# Refining a nanobody against a DUF2019 domain

The starting design was a 126-residue nanobody set against a largely helical surface of a DUF2019 domain-containing protein from Bacillota. All structures here were predicted by computer, and all outcomes were calculated from their interfaces rather than measured.

Target: MNKDMIELIEEFIENAIIHGKATYDGDYKRGNKAGDKLFEICQMMKENIGLAQNMLDILLCNDEPNVKIWACSIALDMGYKVIEVEKMLRKLSEMPEIGILGFDAKMILETMDKL

Starting nanobody: DVQLVESGGGLVQAGGSLRVSCAASGRTESLNAMGWFRQAPGKEREFVAAIIWSDGSTYYADSVKGRFTISRDSAKNTVYLQMNSLKPEDTAVYYCAALRTFRLGGFTILTPALYWGQGTQVTVSS

The predicted pose of the binder on its target:
């Protein structure tokens, strides 16, 4: 299954980068197409926990902010690597150069802090 | 394929009120929450308000608390943003967004917006 997993990881990364740039640019049509792909991949991950954890181990190490943010949200949803993911989100929320993506990280953290 | 269509933007004088609407259509099973963001010229897009479909919980940016109210009509898959006591600083393109959510420890966690609308212009004159 490495071939199918590698393709899913590549598609996730590509679409998360497109989605993040489209949010910046206001290009909602392009962003929403990428969102559809991300949603489909997220649903496949929810249906197969082993696949999801293997993918997340790779995706959480990606340097692109929107890839990390999406991967962090999925990991939190699954209860996977929660402490590590919280640290990543705090780092991202403190990076002014990523703009609105840093705000997405703050929104997740603010909701978590009420726990 | 989810589509979000904003309406109700326009020109209004400072101190006035305006209501914007966002209708969602298509595959809406991913609509756990909806919200509003805005972007002023030359500035970053910023969060305004969000509402959770299941329990009606609301979230507001500090800059709009007490002035703006988000509400929903679940039968129409529509959210509204009632904007009162408008200031020139509220001038922006207002974007509707569909957000993912999940439950942790009895709380609903908001995640990055999945889908965006085209935006509707709100202009507040002095």
């Amino acid at each position: 299954m490495n071939k199918d997993m590698i393709e899913l990881i590549e598609e996730f990364i590509e679409n998360a980068i497109i989605h993040g740039k489209a949010t910046y640019d206001g290009d909602y049509k392009r962003g929403n197409k990428a969102g559809d792909k991300l949603f489909e991949i997220c649903q496949m991950m929810k249906e197969n926990i082993g696949l999801a954890q293997n993918m997340l181990d790779i995706l959480l190490c990606n340097d692109e902010p929107n890839v990390k943010i999406w991967a962090c949200s999925i990991a939190l949803d699954m209860g996977y690597k929660v402490i590590e993911v919280e640290k990543m989100l705090r780092k991202l929320s403190e990076m002014p150069e990523i703009g609105i993506l840093g705000f997405d990280a703050k929104m997740i953290l603010e909701t978590m802090d009420k726990l | 394929d989810v589509q979000l269509v904003e309406s109700g933007g326009g020109l209004v004088q400072a101190g006035g009120s305006l209501r914007v609407s966002c209708a969602a259509s298509g595959r809406t099973e991913s609509l756990n929450a909806m919200g509003w963001f805005r972007q002023a010229p030359g500035k970053e897009r910023e969060f305004v308000a969000a509402i959770i479909w299941s329990d009606g919980s609301t979230y507001y940016a500090d800059s709009v608390k007490g002035r703006f109210t988000i509400s929903r009509d679940s039968a129409k898959n529509t959210v509204y943003l009632q904007m009162n006591s408008l200031k020139p600083e509220d001038t922006a393109v207002y974007y509707c967004a569909a957000l993912r959510t999940f439950r942790l420890g009895g709380f609903t966690i908001l995640t990055p917006a999945l889908y965006w609308g085209q935006g509707t212009q709100v202009t507040v004159s002095s």

Residues are numbered sequentially along each chain, without an antibody numbering scheme. The binder's CDR3 supplied most contacts, with I109, L110 and P112 covering a mostly nonpolar patch around target I69, M107, I108 and M112. Binder L114, Y115 and W116 made hydrogen bonds to target H19, D36, T23 and N32, while framework F37, R45 and F47 rested against target I100 and F103. Each variant was made from the best design so far, called the parent.

## Variant 1: F102->R and I109->V

In CDR3, F102 lay against target L76 and D77, and I109 against target I108, T111 and M112. With F102->R and I109->V, the nanobody was predicted to bind more loosely, and the parent was kept. The variant could not be placed reliably. Both mutations removed nonpolar surface, a possible but unconfirmed cause.

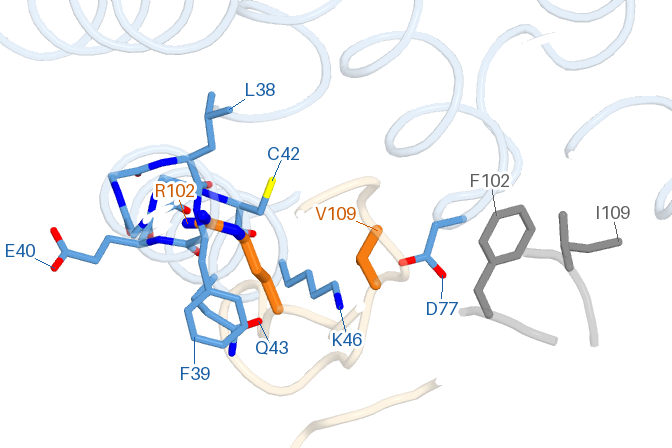
F102->R and I109->V laid onto the parent's pose near target F39 and D77, with old side chains gray, new ones orange and target residues blue. Here and below, any dashes link polar atoms that lie close in one sampled model; the text follows the consensus of the predictions, so the two can differ.

## Variant 2: F107->R and L110->Q

CDR3 residue F107 touched target K114 and L115, while L110 met target M107. The F107->R, L110->Q variant, set against the parent, was a weaker predicted binder and was dropped. Its pose was uncertain. Polar groups may have suited these hydrophobic contacts poorly, though neither mutation could be blamed individually.

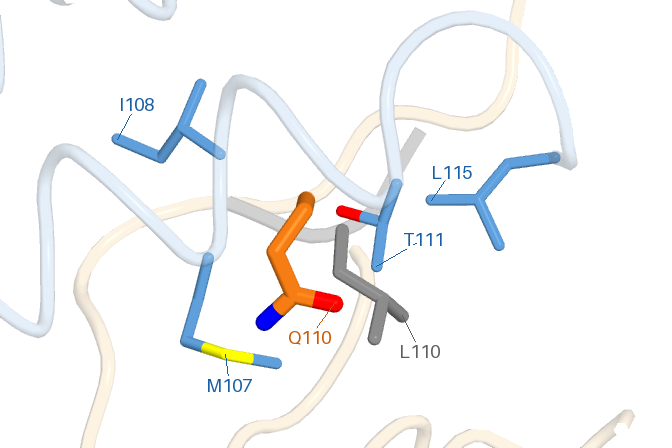
L110->Q beside target M107, I108 and T111.

## Variant 3: R27->N and I109->L

R27 in CDR1 had no consistent partner, whereas CDR3's I109 sat against target I108, T111 and M112. The sequence containing R27->N and I109->L bound more loosely in the model and was set aside. No dependable pose emerged, so the contacts could not say whether the lost charge or the altered branching mattered.

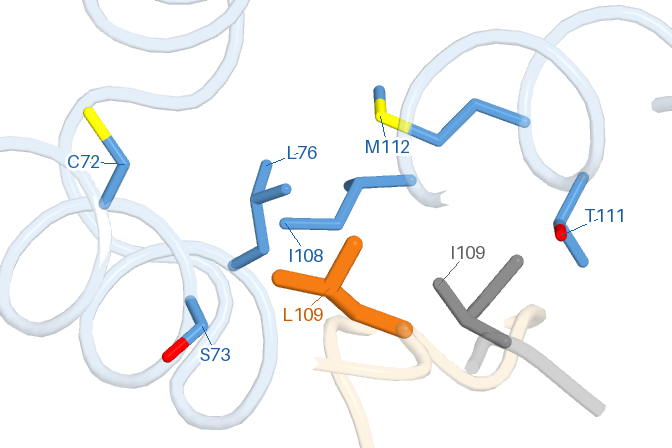
I109->L laid onto the parent's pose near target I108, T111 and M112.

## Variant 4: L104->I and G105->K

Within CDR3, L104 rested on target L115, which G105 only grazed. Making L104->I and G105->K loosened predicted binding, so the parent stayed. The binding geometry was unresolved. Adding a β-branched residue and removing a flexible glycine might have strained the loop.

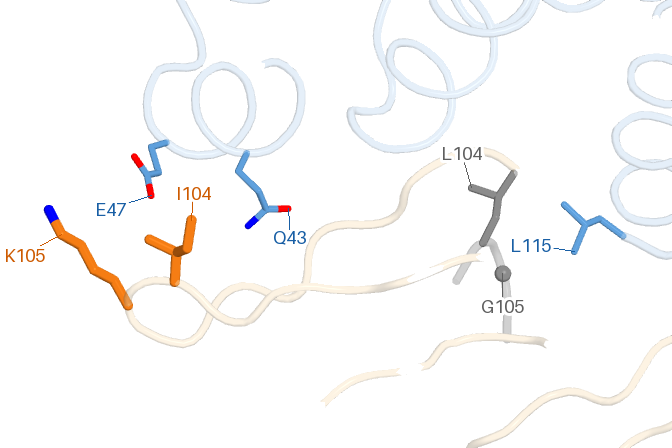
L104->I and G105->K laid onto the parent's pose, with target Q43, E47 and L115.

## Variant 5: L110->M

L110 of CDR3 lay against target M107. Compared with its parent, the L110->M variant was computed to be a stronger binder, and it became the new parent. M110 kept the same partner. Its unbranched, flexible side chain probably fitted the target methionine more closely while preserving the nonpolar character that glutamine had lacked.

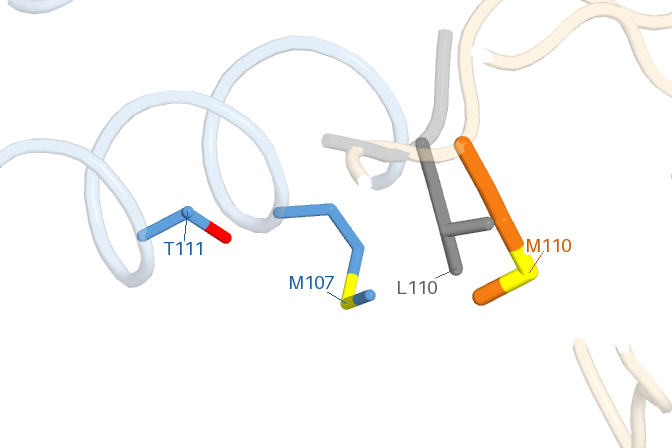
L110->M beside target M107 and T111.

## Variant 6: T111->R

The binder's T111, in CDR3, contacted target S73. The sequence carrying T111->R was predicted to bind far more loosely and was discarded. It had no trustworthy pose. A long, charged side chain plausibly could not fit where a compact threonine approached the target helix.

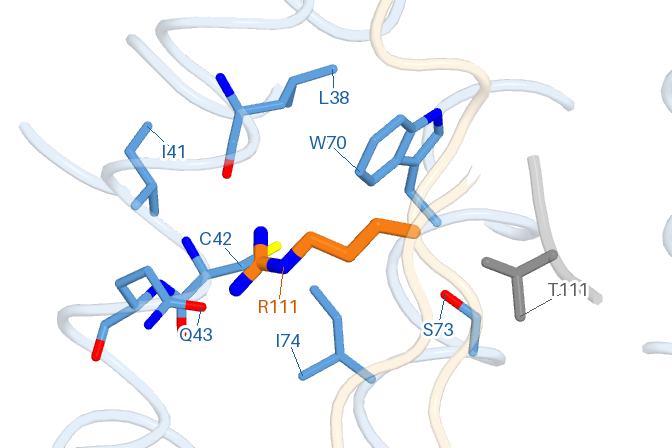
T111->R laid onto the parent's pose near target C42, W70 and S73.

## Variant 7: N32->K and I109->G

The binder's N32, in CDR1, made no lasting contact, while I109 in CDR3 touched target I108 and T111. With N32->K and I109->G, modelled binding was much looser, and the parent stood. The complex was again poorly defined. Removing the isoleucine side chain may have left a cavity, although the lysine could also have contributed.

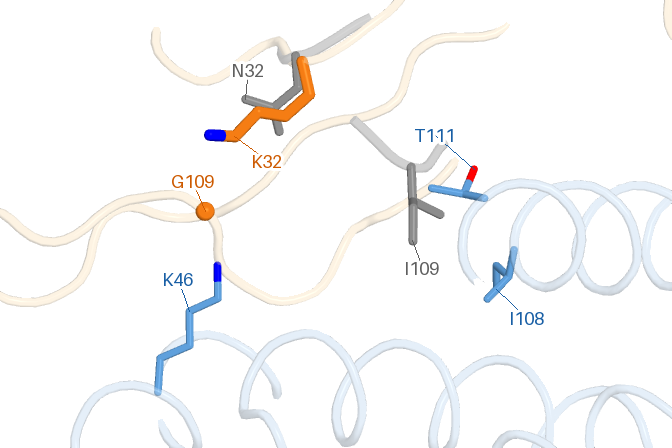
I109->G and N32->K laid onto the parent's pose, with target K46, I108 and T111.

## Variant 8: L104->I and Y115->R

In CDR3, L104 met target M112 and L115. Binder Y115 lay along target N32 and D36, hydrogen bonding to the aspartate. The L104->I, Y115->R variant was a far weaker predicted binder than the parent and was rejected.

The nanobody adopted a different pose, with I104 among target F39, C42, W70, S73 and I74, and R115 against target Y28. Arginine thus formed no salt bridge with target D36. Losing the tyrosine may have unseated the original arrangement, but its effect was not isolated.

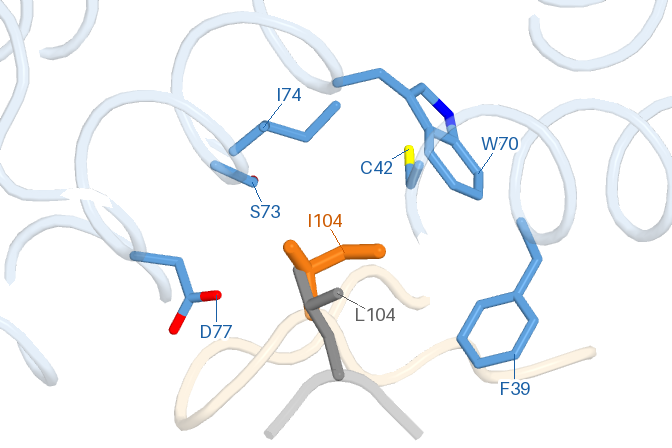
L104->I, with the old binder laid onto the new pose, among target F39, W70 and I74.

## Variant 9: L114->F and Y115->L

Near the end of CDR3, L114 nestled against target G35, F39 and W70, its backbone hydrogen bonded to target H19. Binder Y115 contacted target N32 and D36. The sequence containing L114->F and Y115->L was expected to bind more loosely and was not retained.

The pose shifted, leaving F114 against target T23 and L115 just brushing target Y28. The hydrogen bonds to target H19 and D36 vanished, and binder S30, F102 and F107 lost contacts too. Phenylalanine may have been too bulky, and leucine lacked tyrosine's hydroxyl.

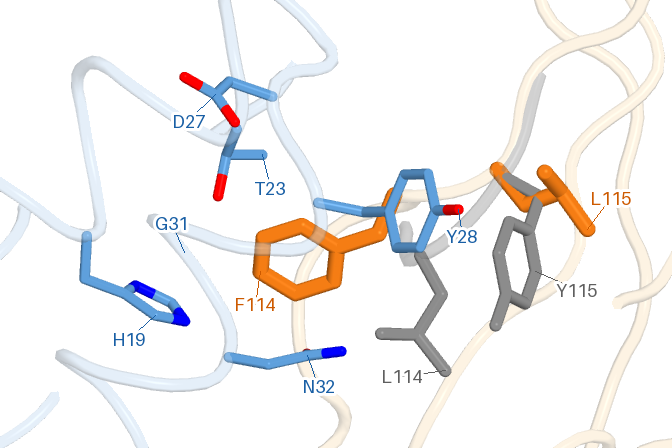
L114->F and Y115->L, with the old binder laid onto the new pose, near target H19, T23 and Y28.

## Variant 10: F102->V and P112->F

CDR3's F102 covered target S73, L76 and D77, and P112 touched target I69, W70 and D104. Together, F102->V and P112->F tightened predicted binding, and both were carried forward.

F112 kept proline's partners and added target S73, while V102 gave up target L76. Binder L104 left target L115 for L76 and V82, and the backbone of binder R103 gained a hydrogen bond to target D77, although binder F107 lost some contacts. The new ring may have filled spare space while valine let the loop settle closer.

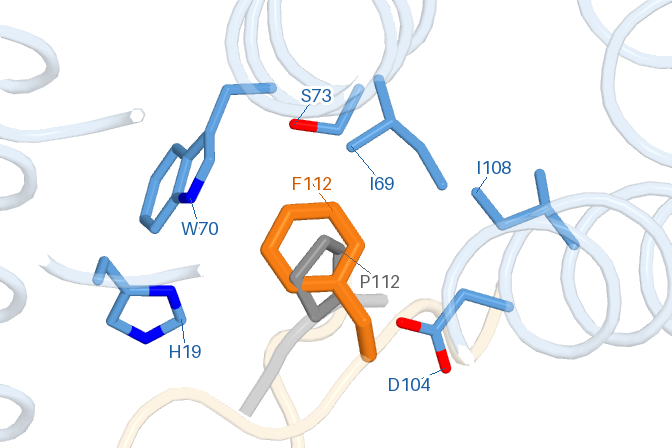
P112->F among target I69, W70, S73 and D104.

## Variant 11: Y59->F and V102->F

Y59 in CDR2 touched target T111 and K114, and V102 in CDR3 touched target S73 and D77. Relative to the parent, the Y59->F, V102->F variant was a weaker binder in the calculation and was dropped.

F59 retained only target K114. F102 reclaimed target L76, while binder L104 returned to target L115 and R103 lost its backbone hydrogen bond. A new salt bridge from binder R100 to target D77 did not compensate. The reversal suggested that a large residue 102 displaced the neighboring loop, though the missing hydroxyl at 59 might also have counted.

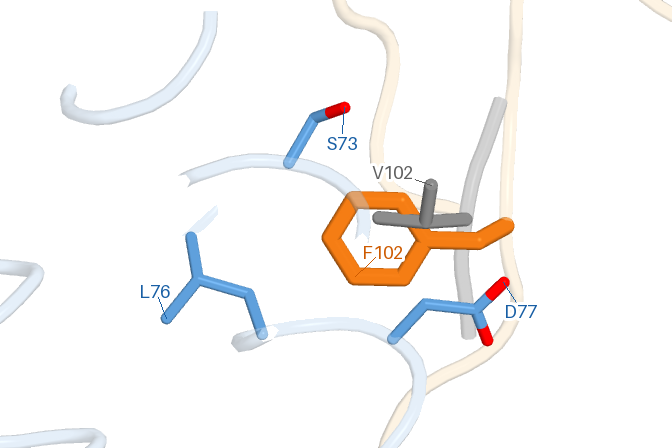
V102->F beside target S73, L76 and D77.

## Variant 12: L99->I and F107->K

In CDR3, L99 had no regular target partner, and F107 rested on target L115. The sequence containing L99->I and F107->K was predicted to bind far more tightly and became the parent.

K107 formed a salt bridge with target D113, while I99 still made no persistent contact. Binder T111 gained contact with target S73 as V102 lost it. The charge pair was an attractive explanation, but I99 could have helped shape the loop. Arginine at 107 had accompanied a loss in variant 2, though with L110->Q and a different parent.

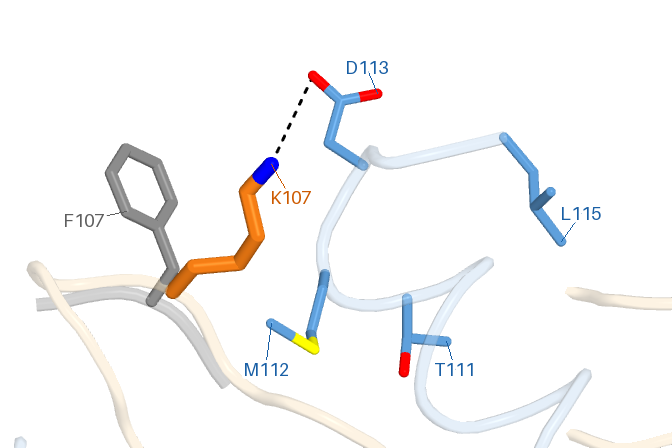
F107->K near target M112, D113 and L115.

## Variant 13: L104->I and A113->L

CDR3's L104 now lay against target L76 and V82, and A113 lightly touched target H19. Introducing L104->I and A113->L made predicted binding much looser, so the parent remained. No reliable pose was found. Leucine may have crowded target H19, or isoleucine may have fitted its site poorly.

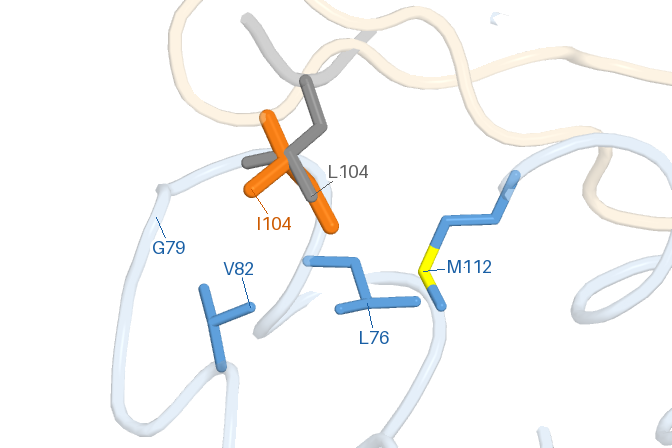
L104->I near target L76, V82 and M112.

## Variant 14: R100->N

R100 in CDR3 lay against target W70 and hydrogen bonded to target S73. The R100->N variant, set against the parent, was a weaker modelled binder and was not kept. N100 scarcely reached target S73, although binder S30 gained contact with target F39. Asparagine was probably too short to cover the tryptophan and reach the serine as arginine had.

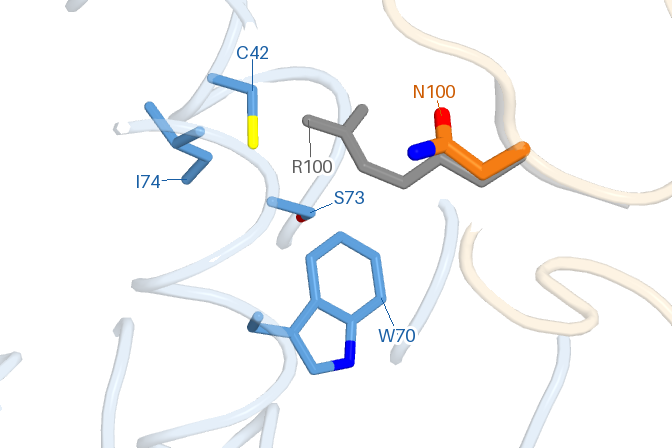
R100->N beside target W70 and S73.

## Variant 15: R100->L and K107->N

In CDR3, R100 engaged target W70 and S73, and K107 paired with target D113. The sequence carrying R100->L and K107->N was computed to bind far more loosely and was discarded.

L100 had no stable partner, and N107 only skimmed target L115. The pose shifted, breaking a salt bridge between binder R27 and target D36 and costing binder F47 and Y59 contacts. Shortening and neutralizing both side chains probably removed polar anchors on either side of the loop.

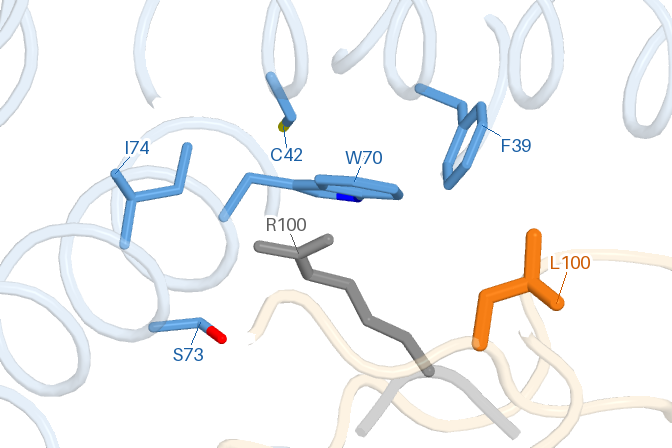
R100->L near target F39, W70 and S73.

## Variant 16: V102->Q

V102 of CDR3 contacted target D77. With V102->Q, the nanobody was expected to bind much more loosely, and valine was kept. Q102 still touched target D77, but binder R103 lost its backbone hydrogen bond and L104 left target L76 and V82. These losses echoed variant 11, suggesting that a compact residue 102 mattered chiefly by letting its neighbors reach the target.

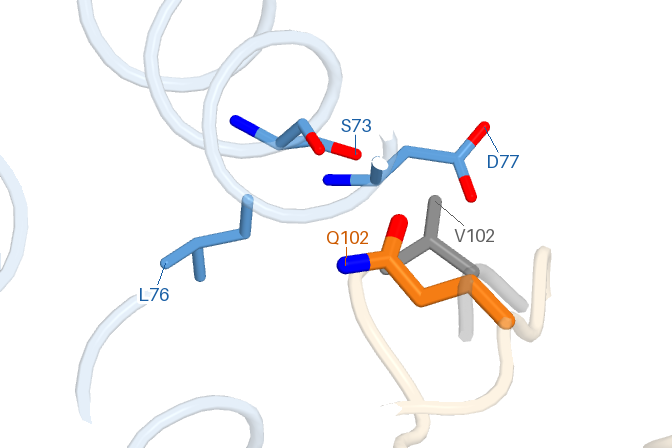
V102->Q beside target S73, L76 and D77.

## Variant 17: T111->V

Binder T111, in CDR3, sat against target S73 and I108. The T111->V variant was a weaker predicted binder than its parent and was set aside. V111 kept both partners and added target I69, so lost contacts did not explain the result. Since valine and threonine are similar in size, the hydroxyl may have mattered.

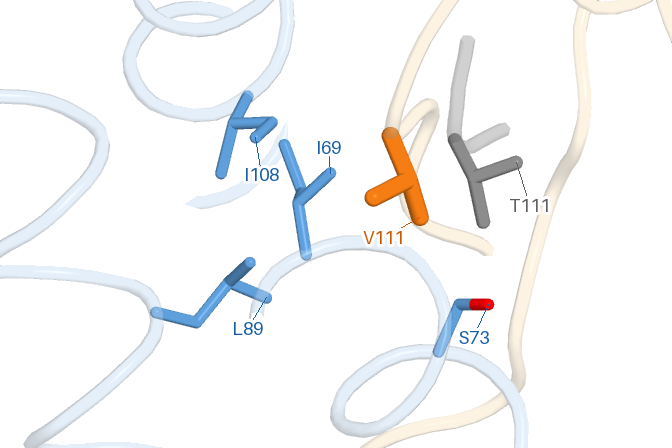
T111->V among target I69, S73 and I108.

## Variant 18: T111->I

The parent's T111 again lay against target S73 and I108. The sequence containing T111->I bound far more loosely in the prediction and was rejected.

I111 retained those partners, but binder R103 lost its hydrogen bond and Y59 lost target T111. Binder R100 left target W70, pairing with target D77 but approaching the like-charged target K46. Extra bulk probably disturbed the loop. With the arginine and valine results, this suggested a site suited to a small, polar residue.

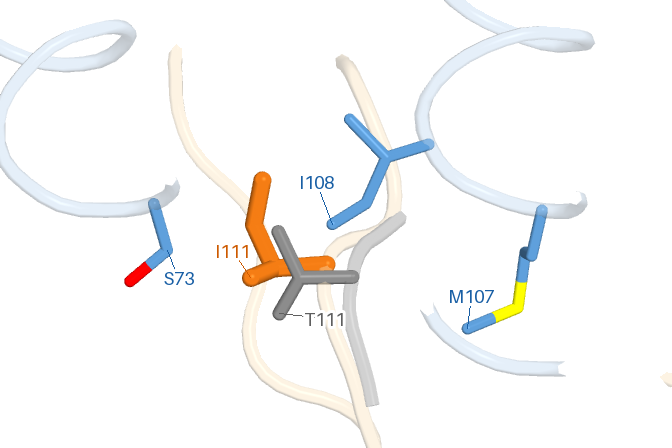
T111->I beside target S73, M107 and I108.

## What the target wants from a binder

The best design was variant 12, which carried L99->I, F102->V, F107->K, L110->M and P112->F. It had a confidently modelled interface and was predicted to bind far more tightly than the start.

Final nanobody: DVQLVESGGGLVQAGGSLRVSCAASGRTESLNAMGWFRQAPGKEREFVAAIIWSDGSTYYADSVKGRFTISRDSAKNTVYLQMNSLKPEDTAVYYCAAIRTVRLGGKTIMTFALYWGQGTQVTVSS

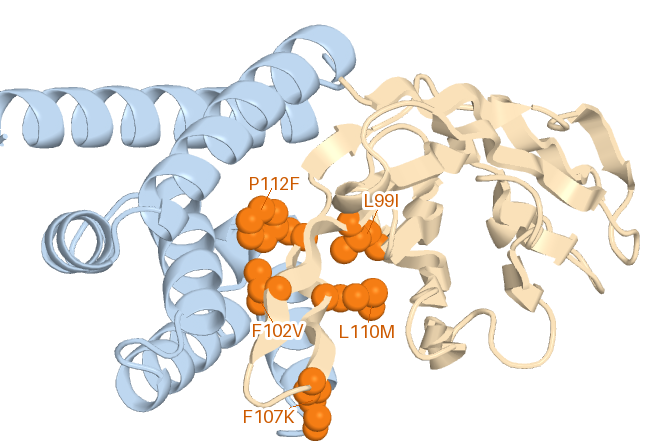
The whole final complex, with the target pale blue, the binder pale orange and side chains that differ from the start shown as orange spheres.

The predictions favored a CDR3 with nonpolar side chains at its center: I109 against target I108 and M112, flexible M110 against target M107, and aromatic F112 against target I69 and W70. Compact V102 appeared to let L104 reach target L76 and V82, and the R103 backbone reach target D77.

Around this core, they favored long, basic side chains, with R100 at target W70 and S73 and K107 at target D113, and a small hydroxyl-bearing residue at binder position 111. Binder L114, Y115 and W116 held the target's H19 to D36 region, while framework F37, R45 and F47 covered target I100 and F103.

The predictions argued against shortening R100, putting a larger residue in place of V102, and adding bulk or removing the hydroxyl at binder T111. Variants replacing L104, I109, L114 or Y115 also fared poorly, though always alongside another mutation. Throughout, an added contact was no guarantee of gain, and the fit of the whole loop appeared to count for more.